# Design review: a minibinder against a probable nicotinate-nucleotide adenylyltransferase

The target was a probable nicotinate-nucleotide adenylyltransferase from the Patescibacteria group.

Target sequence: MKIVLFGGAFDPPHLGHQHITQILLNQQIADEVWYVPTKEHPFSKSMSPVVHRLAMLKLIINNPRIKIEKYELEKGGISYSRDTLDYLSNKYPQHSFAWIIGSDNLPDFHKWGDSQGRDYQDLLDHYRFYVYPRKNFALKPLYKNMIPLEQMKEIEVSSTVVRQNVKQSQPITKLVDPLVKEYIHTHHLYVE

Starting binder sequence: MKRKDLYKKYKDDPFLSFFLKLLDKYVQNGQFDEALQKLQQNRSNVSDEDFERLKSFVKFEKSQ

Co-folded model of the target and the binder:
Amino acid sequence: MKIVLFGGAFDPPHLGHQHITQILLNQQIADEVWYVPTKEHPFSKSMSPVVHRLAMLKLIINNPRIKIEKYELEKGGISYSRDTLDYLSNKYPQHSFAWIIGSDNLPDFHKWGDSQGRDYQDLLDHYRFYVYPRKNFALKPLYKNMIPLEQMKEIEVSSTVVRQNVKQSQPITKLVDPLVKEYIHTHHLYVE
Amino acid sequence: MKRKDLYKKYKDDPFLSFFLKLLDKYVQNGQFDEALQKLQQNRSNVSDEDFERLKSFVKFEKSQ
Repeated sequence: MKIVLFGGAFDPPHLGHQHITQILLNQQIADEVWYVPTKEHPFSKSMSPVVHRLAMLKLIINNPRIKIEKYELEKGGISYSRDTLDYLSNKYPQHSFAWIIGSDNLPDFHKWGDSQGRDYQDLLDHYRFYVYPRKNFALKPLYKNMIPLEQMKEIEVSSTVVRQNVKQSQPITKLVDPLVKEYIHTHHLYVE
Repeated sequence: MKRKDLYKKYKDDPFLSFFLKLLDKYVQNGQFDEALQKLQQNRSNVSDEDFERLKSFVKFEKSQ
């Protein structure tokens, strides 16, 4: 099967994640989409506990073609997309794996590597990447083996906006699934 | 297993405690097929033991 991996913190998952997933499935780009939650936030804020991020991901699954891949959570340490792709390809030789990223990753994609010092060009020699358009981030630069999703509208929603709206007592009804909204309120997430 | 015992069992699991409340909201509204559909949609996210336990709860309540 063709599997597209969708990496992120999912803190929380939002309607943009779900929309991108539905496009991948409906256009038959993927037979299945696997969410790949990360364990570590590399730079700024501590992430919500893994248990909450996983619970919210489970709440938005409404199709057996959508799954959660826990490799990066269980491996520990810094996660590299190449290492995850290699692990899964070796574990499931019957599947082909690709990765999807937002256009906000493109300016720094040349810095992508792995735990073995292989660079972004070696990554693209082995694996296909899909790129969804994100507001204020052009679909540039595009490297060989990157396929932009040019026909979809730009994604505006972000987990940062959701978290900010909760902190400021602003509505999130149009930003997240209703079950995710209820979960956030029940567990008092993002209120500071 | 009684409703009360089921809530006690899952009280320390953030997903299962929340998911039980969701299923039970359907059950209390008489929406048993909706509860079973939601449970099946989450089949891969629930252990075999928890799946059968929650399925049995919904079916028992439906039979009342």

All structures and binding changes described here were computed, and none was confirmed by measurement.

Round 1. The binder received p.Phe15Val and p.Asn45Pro. Its Phe15, in helix 2, had rested on target Ala55, Lys58 and Leu59, and Asn45, in helix 3, on Lys58. Relative to the starting design, predicted binding deteriorated sharply, and the pair was dropped. No reliable bound arrangement emerged. Valine may have underfilled the ring's space and proline may have disturbed the helix, but the effects could not be separated.

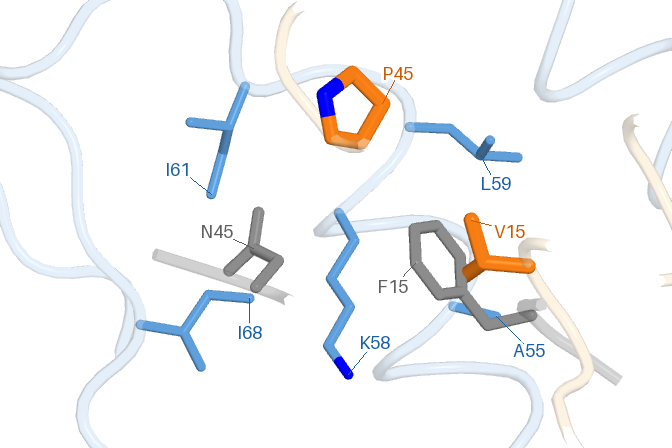
Edits p.Phe15Val and p.Asn45Pro near target Ala55, Lys58 and Leu59, with old side chains gray, new ones orange and target residues blue. These views use one predicted model apiece and draw its polar contacts as dashes; the text goes by what most predictions agree on, which may be fewer bonds.

Round 2. The edit p.Asn42His replaced a helix 3 residue that only grazed target Lys58 and Ile61. The variant was predicted to bind better and became the current lead. His42 hydrogen-bonded to the backbone of both residues and lay against target Leu59. The imidazole probably helped by combining polar nitrogens with a flat packing surface.

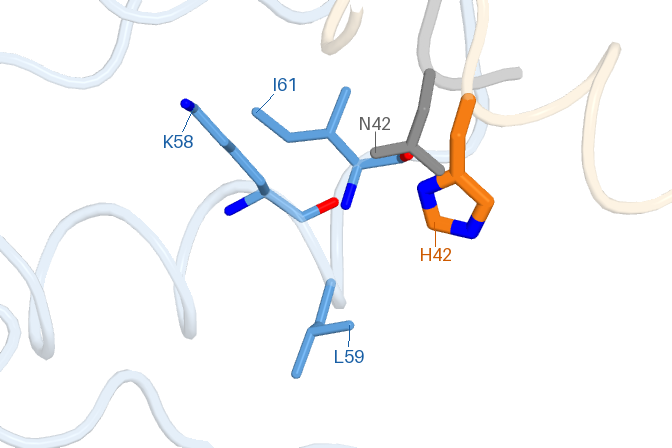
Edit p.Asn42His with target Lys58, Leu59 and Ile61.

Round 3. The edits p.Phe15Leu and p.Phe18Arg removed neighboring rings from binder helix 2. Phe15 had covered target Ala55, Lys58 and Leu59, while Phe18 had met Leu59, Glu182 and Tyr183. Binding was expected to fall far below that of the current lead, which was kept. The complex could not be modelled with confidence. Arginine plausibly put a charge on a largely nonpolar patch, although leucine may also have fitted poorly.

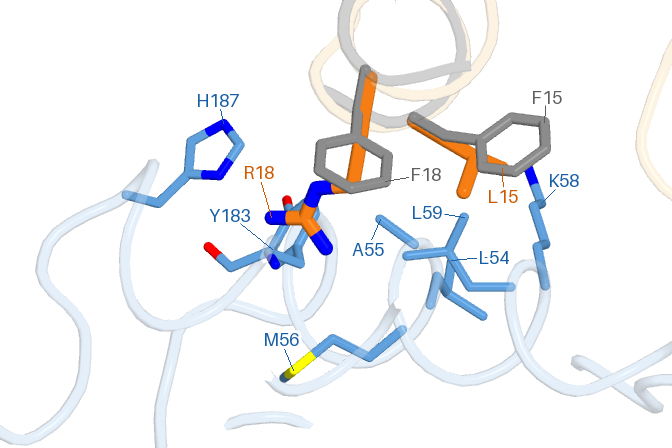
Edits p.Phe15Leu and p.Phe18Arg, laid onto the earlier design's pose, near target Ala55, Leu59 and Tyr183.

Round 4. The single edit p.Phe15Asp replaced the binder ring lying over target Ala55, Lys58 and Leu59. With it in place, predicted binding was much weaker, and Phe15 stayed. No dependable pose was found. Aspartate offers little nonpolar surface and is costly to strip of water, which the nearby lysine apparently could not offset.

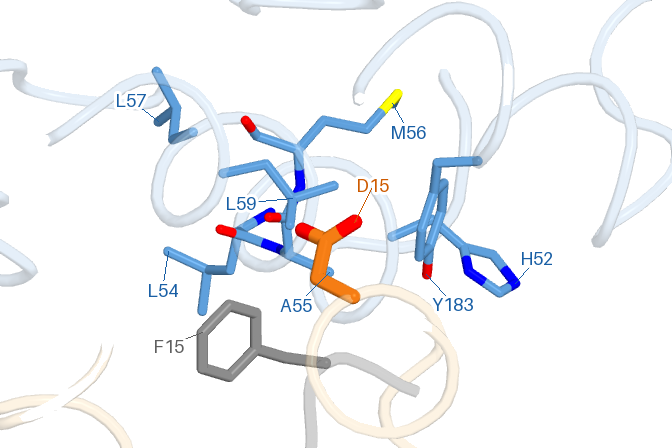
Edit p.Phe15Asp, laid onto the earlier design's pose, near target Ala55 and Leu59.

Round 5. The edits p.Phe15Tyr and p.Phe18Tyr added a hydroxyl to each of the binder rings that shared target Leu59. The computed call was a large loss, and neither was retained. The binder's placement was again uncertain. Aromatic character alone appeared insufficient: at least one site may have lacked room or a hydrogen-bond partner for the hydroxyl.

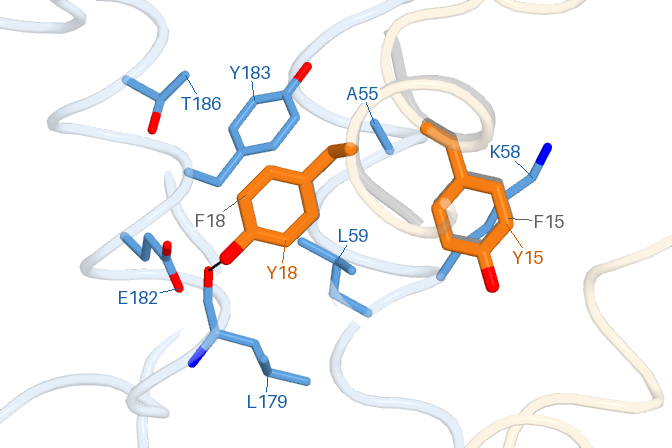
Edits p.Phe15Tyr and p.Phe18Tyr near target Ala55, Leu59 and Tyr183.

Round 6. The binder took p.Phe18Ala and p.Lys25Arg, both in helix 2. Phe18 had spanned target Leu59, Glu182 and Tyr183, and Lys25 had formed a salt bridge with Glu182. Predicted binding deteriorated, so the current lead stood. Arg25 preserved the bridge, but Ala18 reached only Leu59, and binder Pro14 lost its contact with target His52. The missing ring was the likelier cause.

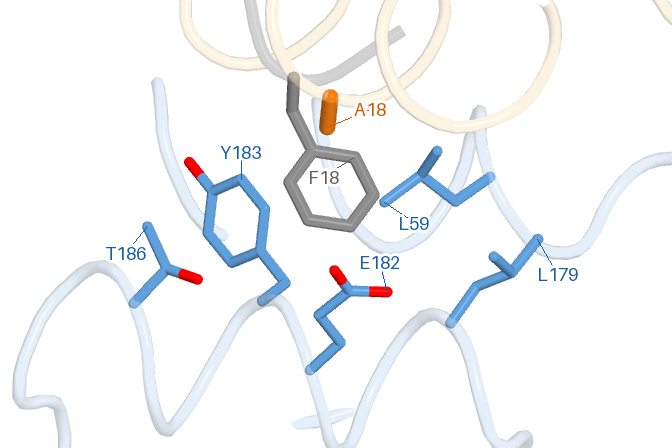
Edit p.Phe18Ala with target Leu59, Glu182 and Tyr183.

Round 7. The edits p.Lys4Glu and p.Lys59Glu reversed charges in binder helices 1 and 4, where neither lysine had a steady target contact. The variant was predicted to bind about as well and was not adopted. The glutamates also stayed clear of the target, suggesting that charge at these positions mattered little.

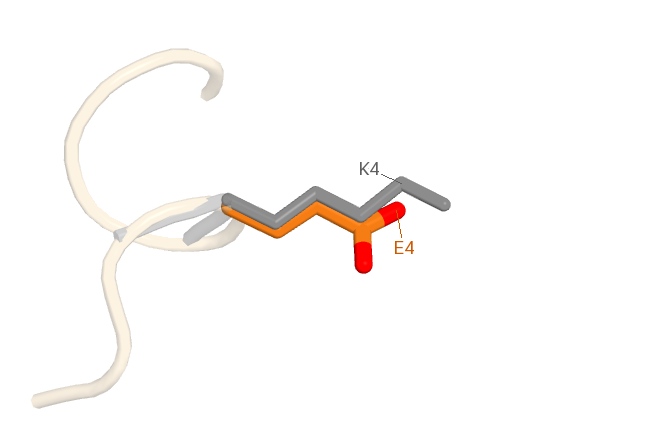
Edit p.Lys4Glu, with no target residue close enough to be drawn.

Round 8. The edit p.Pro14Ser changed a binder helix 2 residue that had sat against target Val51 and, in the current lead, His52. Binding was expected to decrease, and the edit was set aside. Ser14 merely brushed Val51, His52, Ala55 and Tyr183. Its polar hydroxyl was probably a poor substitute for proline's nonpolar ring beside the valine.

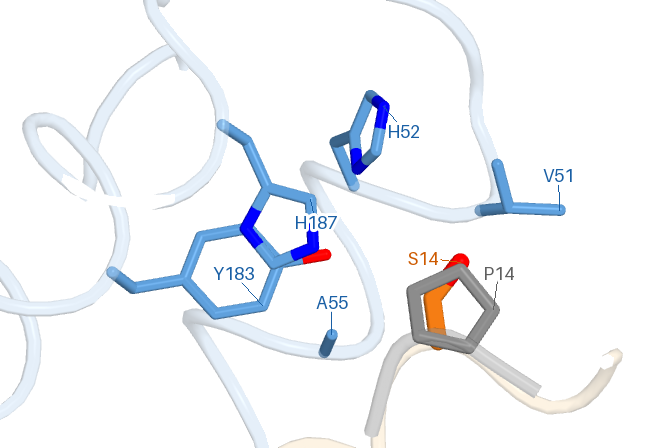
Edit p.Pro14Ser with target Val51, His52, Ala55 and Tyr183.

Round 9. The edits were p.Phe18Lys and p.Gln41Asn. Binder Phe18 had lain across target Leu59, Glu182 and Tyr183, whereas Gln41, in helix 3, now only skimmed loop residues Ile61, Asn62 and Asn63. With both in place, predicted binding was far weaker, and they were discarded. No convincing complex resulted. As with arginine, a positive charge at 18 probably could not replace the ring's packing despite the nearby glutamate, though the edit was not isolated.

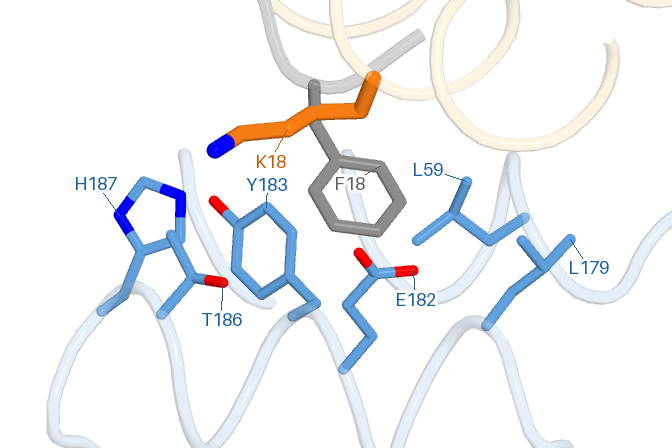
Edit p.Phe18Lys near target Leu59, Glu182 and Tyr183.

Round 10. Here p.Lys25Arg was paired with p.Asn45Met. Binder Lys25 had bridged to target Glu182, and Asn45 had touched Lys58 and, in the current lead, hydrogen-bonded to the backbone of Lys58 and Ile61. The computed call was a large gain, and both edits joined the current lead. Arg25 kept the salt bridge, Met45 gave up the hydrogen bonds and packed against Lys58 and Ile61, and binder His42 gained a hydrogen bond to the backbone of target Leu59. Flexible, nonpolar methionine plausibly suited the isoleucine and the lysine's hydrocarbon stem, but its share of the gain was not established.

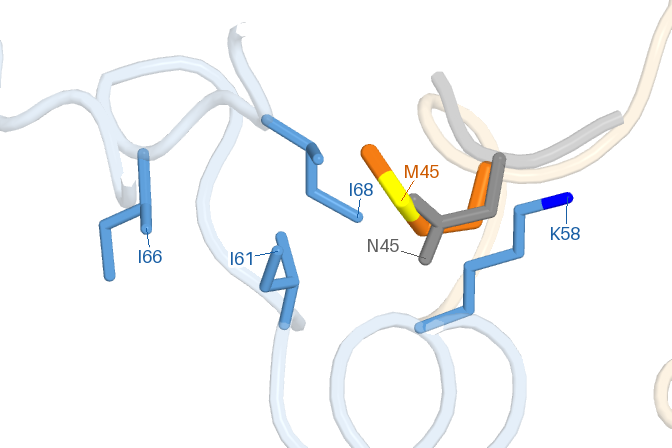
Edit p.Asn45Met with target Lys58, Ile61, Ile66 and Ile68.

Round 11. The edits p.Pro14Ala and p.Leu22Val shrank binder helix 2 residues that had contacted target Val51 and Leu179, respectively. Predicted binding improved, and this variant became the current lead. Ala14 and Val22 kept the same partners, so the contacts did not explain the gain.

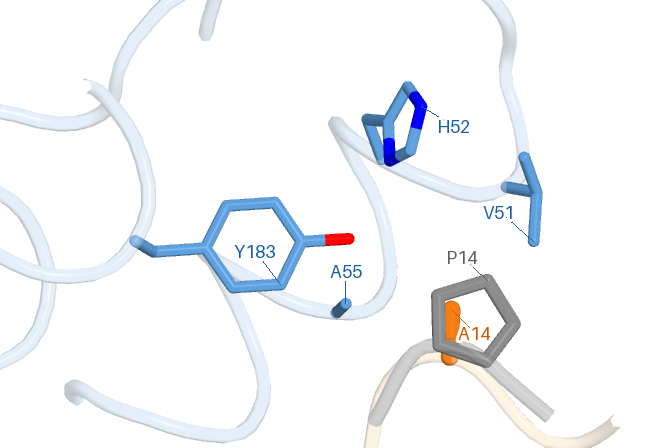
Edit p.Pro14Ala with target Val51, His52, Ala55 and Tyr183.

Round 12. The edits p.Val22Ala and p.Arg25Asn shortened the binder side chains that engaged target Leu179 and Glu182. The variant was predicted to bind worse and was not kept. Ala22 scarcely reached Leu179, and Asn25, shorter and uncharged, had no lasting target contact. Binder Phe18 picked up Leu179, which apparently did not compensate for the reduced packing, the lost salt bridge, or both.

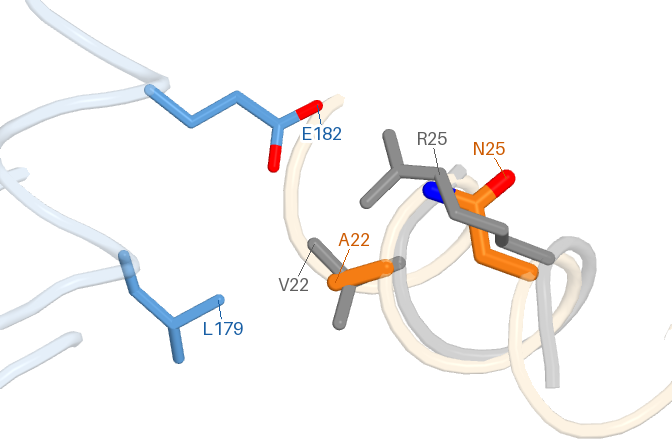
Edits p.Val22Ala and p.Arg25Asn with target Leu179 and Glu182.

Round 13. The edits p.Ser44Arg and p.Met45Tyr enlarged binder helix 3 residues. Ser44 had leaned on target Pro64, and Met45 on Lys58 and Ile61. Binding was expected to decrease greatly, leaving the current lead unchanged. Arg44 hydrogen-bonded to the backbone of target Asn63 and Ile66, while Tyr45 retained only Lys58. Binder His42 stopped packing on Leu59 but gained a hydrogen bond to the Lys58 backbone, and binder Phe18 and Lys38 reached target Thr186 and Leu179, respectively. These scattered changes suggested that the added bulk had shifted the binder, with the new contacts failing to repay the lost nonpolar fit.

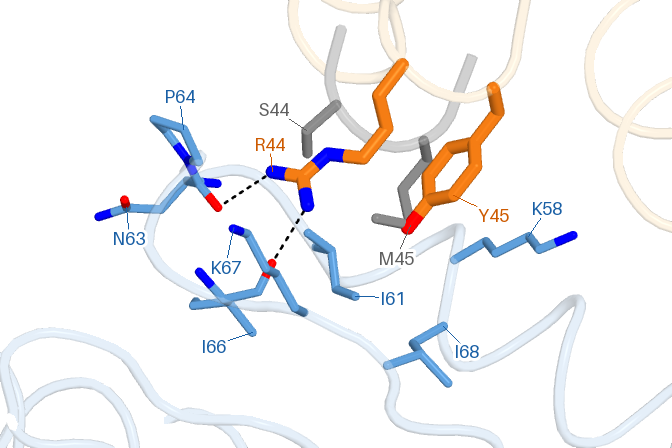
Edits p.Ser44Arg and p.Met45Tyr with target Lys58, Ile61, Asn63, Pro64 and Ile66.

Round 14. The binder received p.Gln41Lys and p.Arg53His. Gln41 had lightly touched target Ile61, Asn62 and Asn63, and Arg53, in helix 4, had no regular target partner. With these edits, predicted binding was about the same, and neither was carried forward. Lys41 was just as marginal and His53 remained unengaged, consistent with both lying outside the interface core.

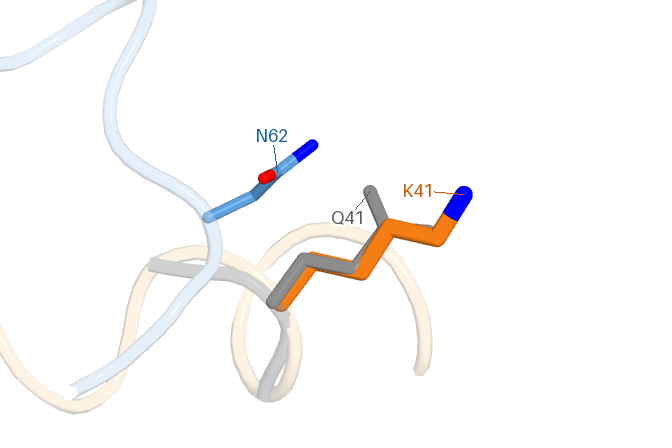
Edit p.Gln41Lys with target Asn62.

Round 15. This time p.Gln41Lys accompanied p.Tyr7Arg. Binder Gln41 had bordered the same target loop, while Tyr7, in helix 1, had made no persistent target contact. The computed call was no change, and the current lead remained. Lys41 now rested on Asn62, and Arg7 found no partner. Packing against this polar loop residue seemed to add little.

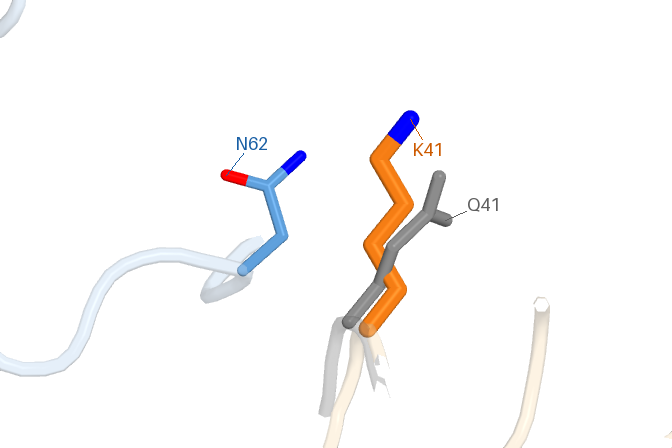
Edit p.Gln41Lys with target Asn62.

Round 16. The edits p.Tyr10Phe and p.Ala14Pro changed a binder helix 1 residue with no steady target contact and restored the original residue beside target Val51. Predicted binding persisted essentially unchanged, and the pair was not taken up. Phe10 remained unengaged, and Pro14 met Val51 as alanine had. Either small nonpolar residue therefore seemed acceptable, hinting that the gain in round 11 owed more to Val22, although that edit was never tested alone.

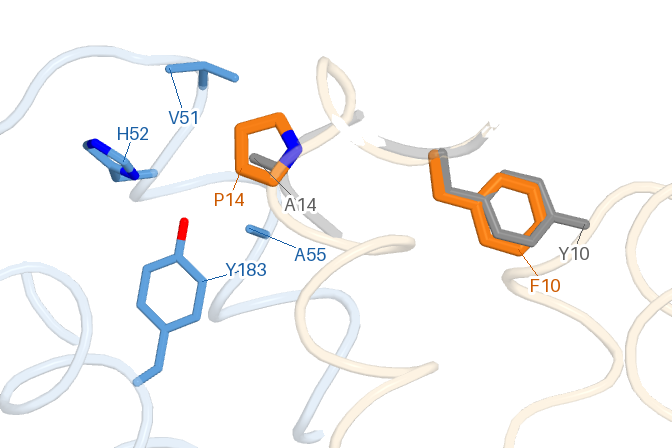
Edits p.Tyr10Phe and p.Ala14Pro, with target Val51, His52, Ala55 and Tyr183 drawn.

The best design overall came from round 11 and carried p.Pro14Ala, p.Leu22Val, p.Lys25Arg, p.Asn42His and p.Asn45Met. It had a confidently modelled interface and was predicted to bind far better than the starting design.

Final binder sequence: MKRKDLYKKYKDDAFLSFFLKVLDRYVQNGQFDEALQKLQQHRSMVSDEDFERLKSFVKFEKSQ

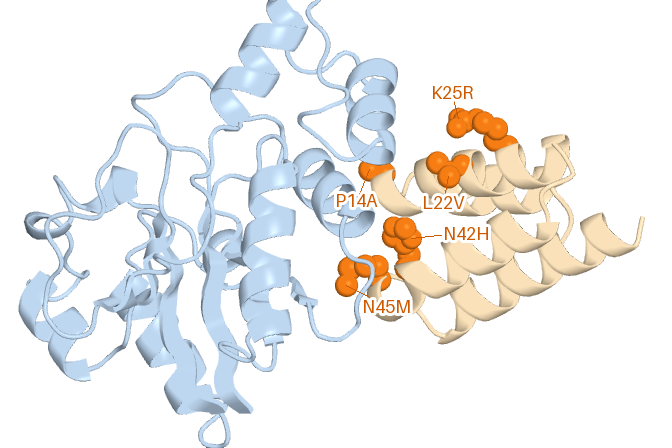
The whole final complex, with the target pale blue, the binder pale orange and side chains that differ from the start as orange spheres.

The predictions favored a nonpolar core from binder helix 2, with Phe15 over target Ala55, Lys58 and Leu59, and Phe18 across Leu59, Glu182 and Tyr183. Around it, they favored alanine or proline at binder position 14 against target Val51, valine at 22 against Leu179, and a long positive side chain at 25, finally arginine, for Glu182. From helix 3, they favored His42 packing on target Leu59 and bonding to its backbone, a small Ser44 beside Pro64, and Met45 against Lys58 and Ile61.

They argued against replacing either core phenylalanine, since every variant that did so lost ground, even the double tyrosine. They also disfavored serine at 14, shortening 22 and 25 together, and enlarging 44 and 45 together. The edits tried at binder positions 4, 7, 10, 53 and 59, and lysine at 41, made little difference to predicted binding.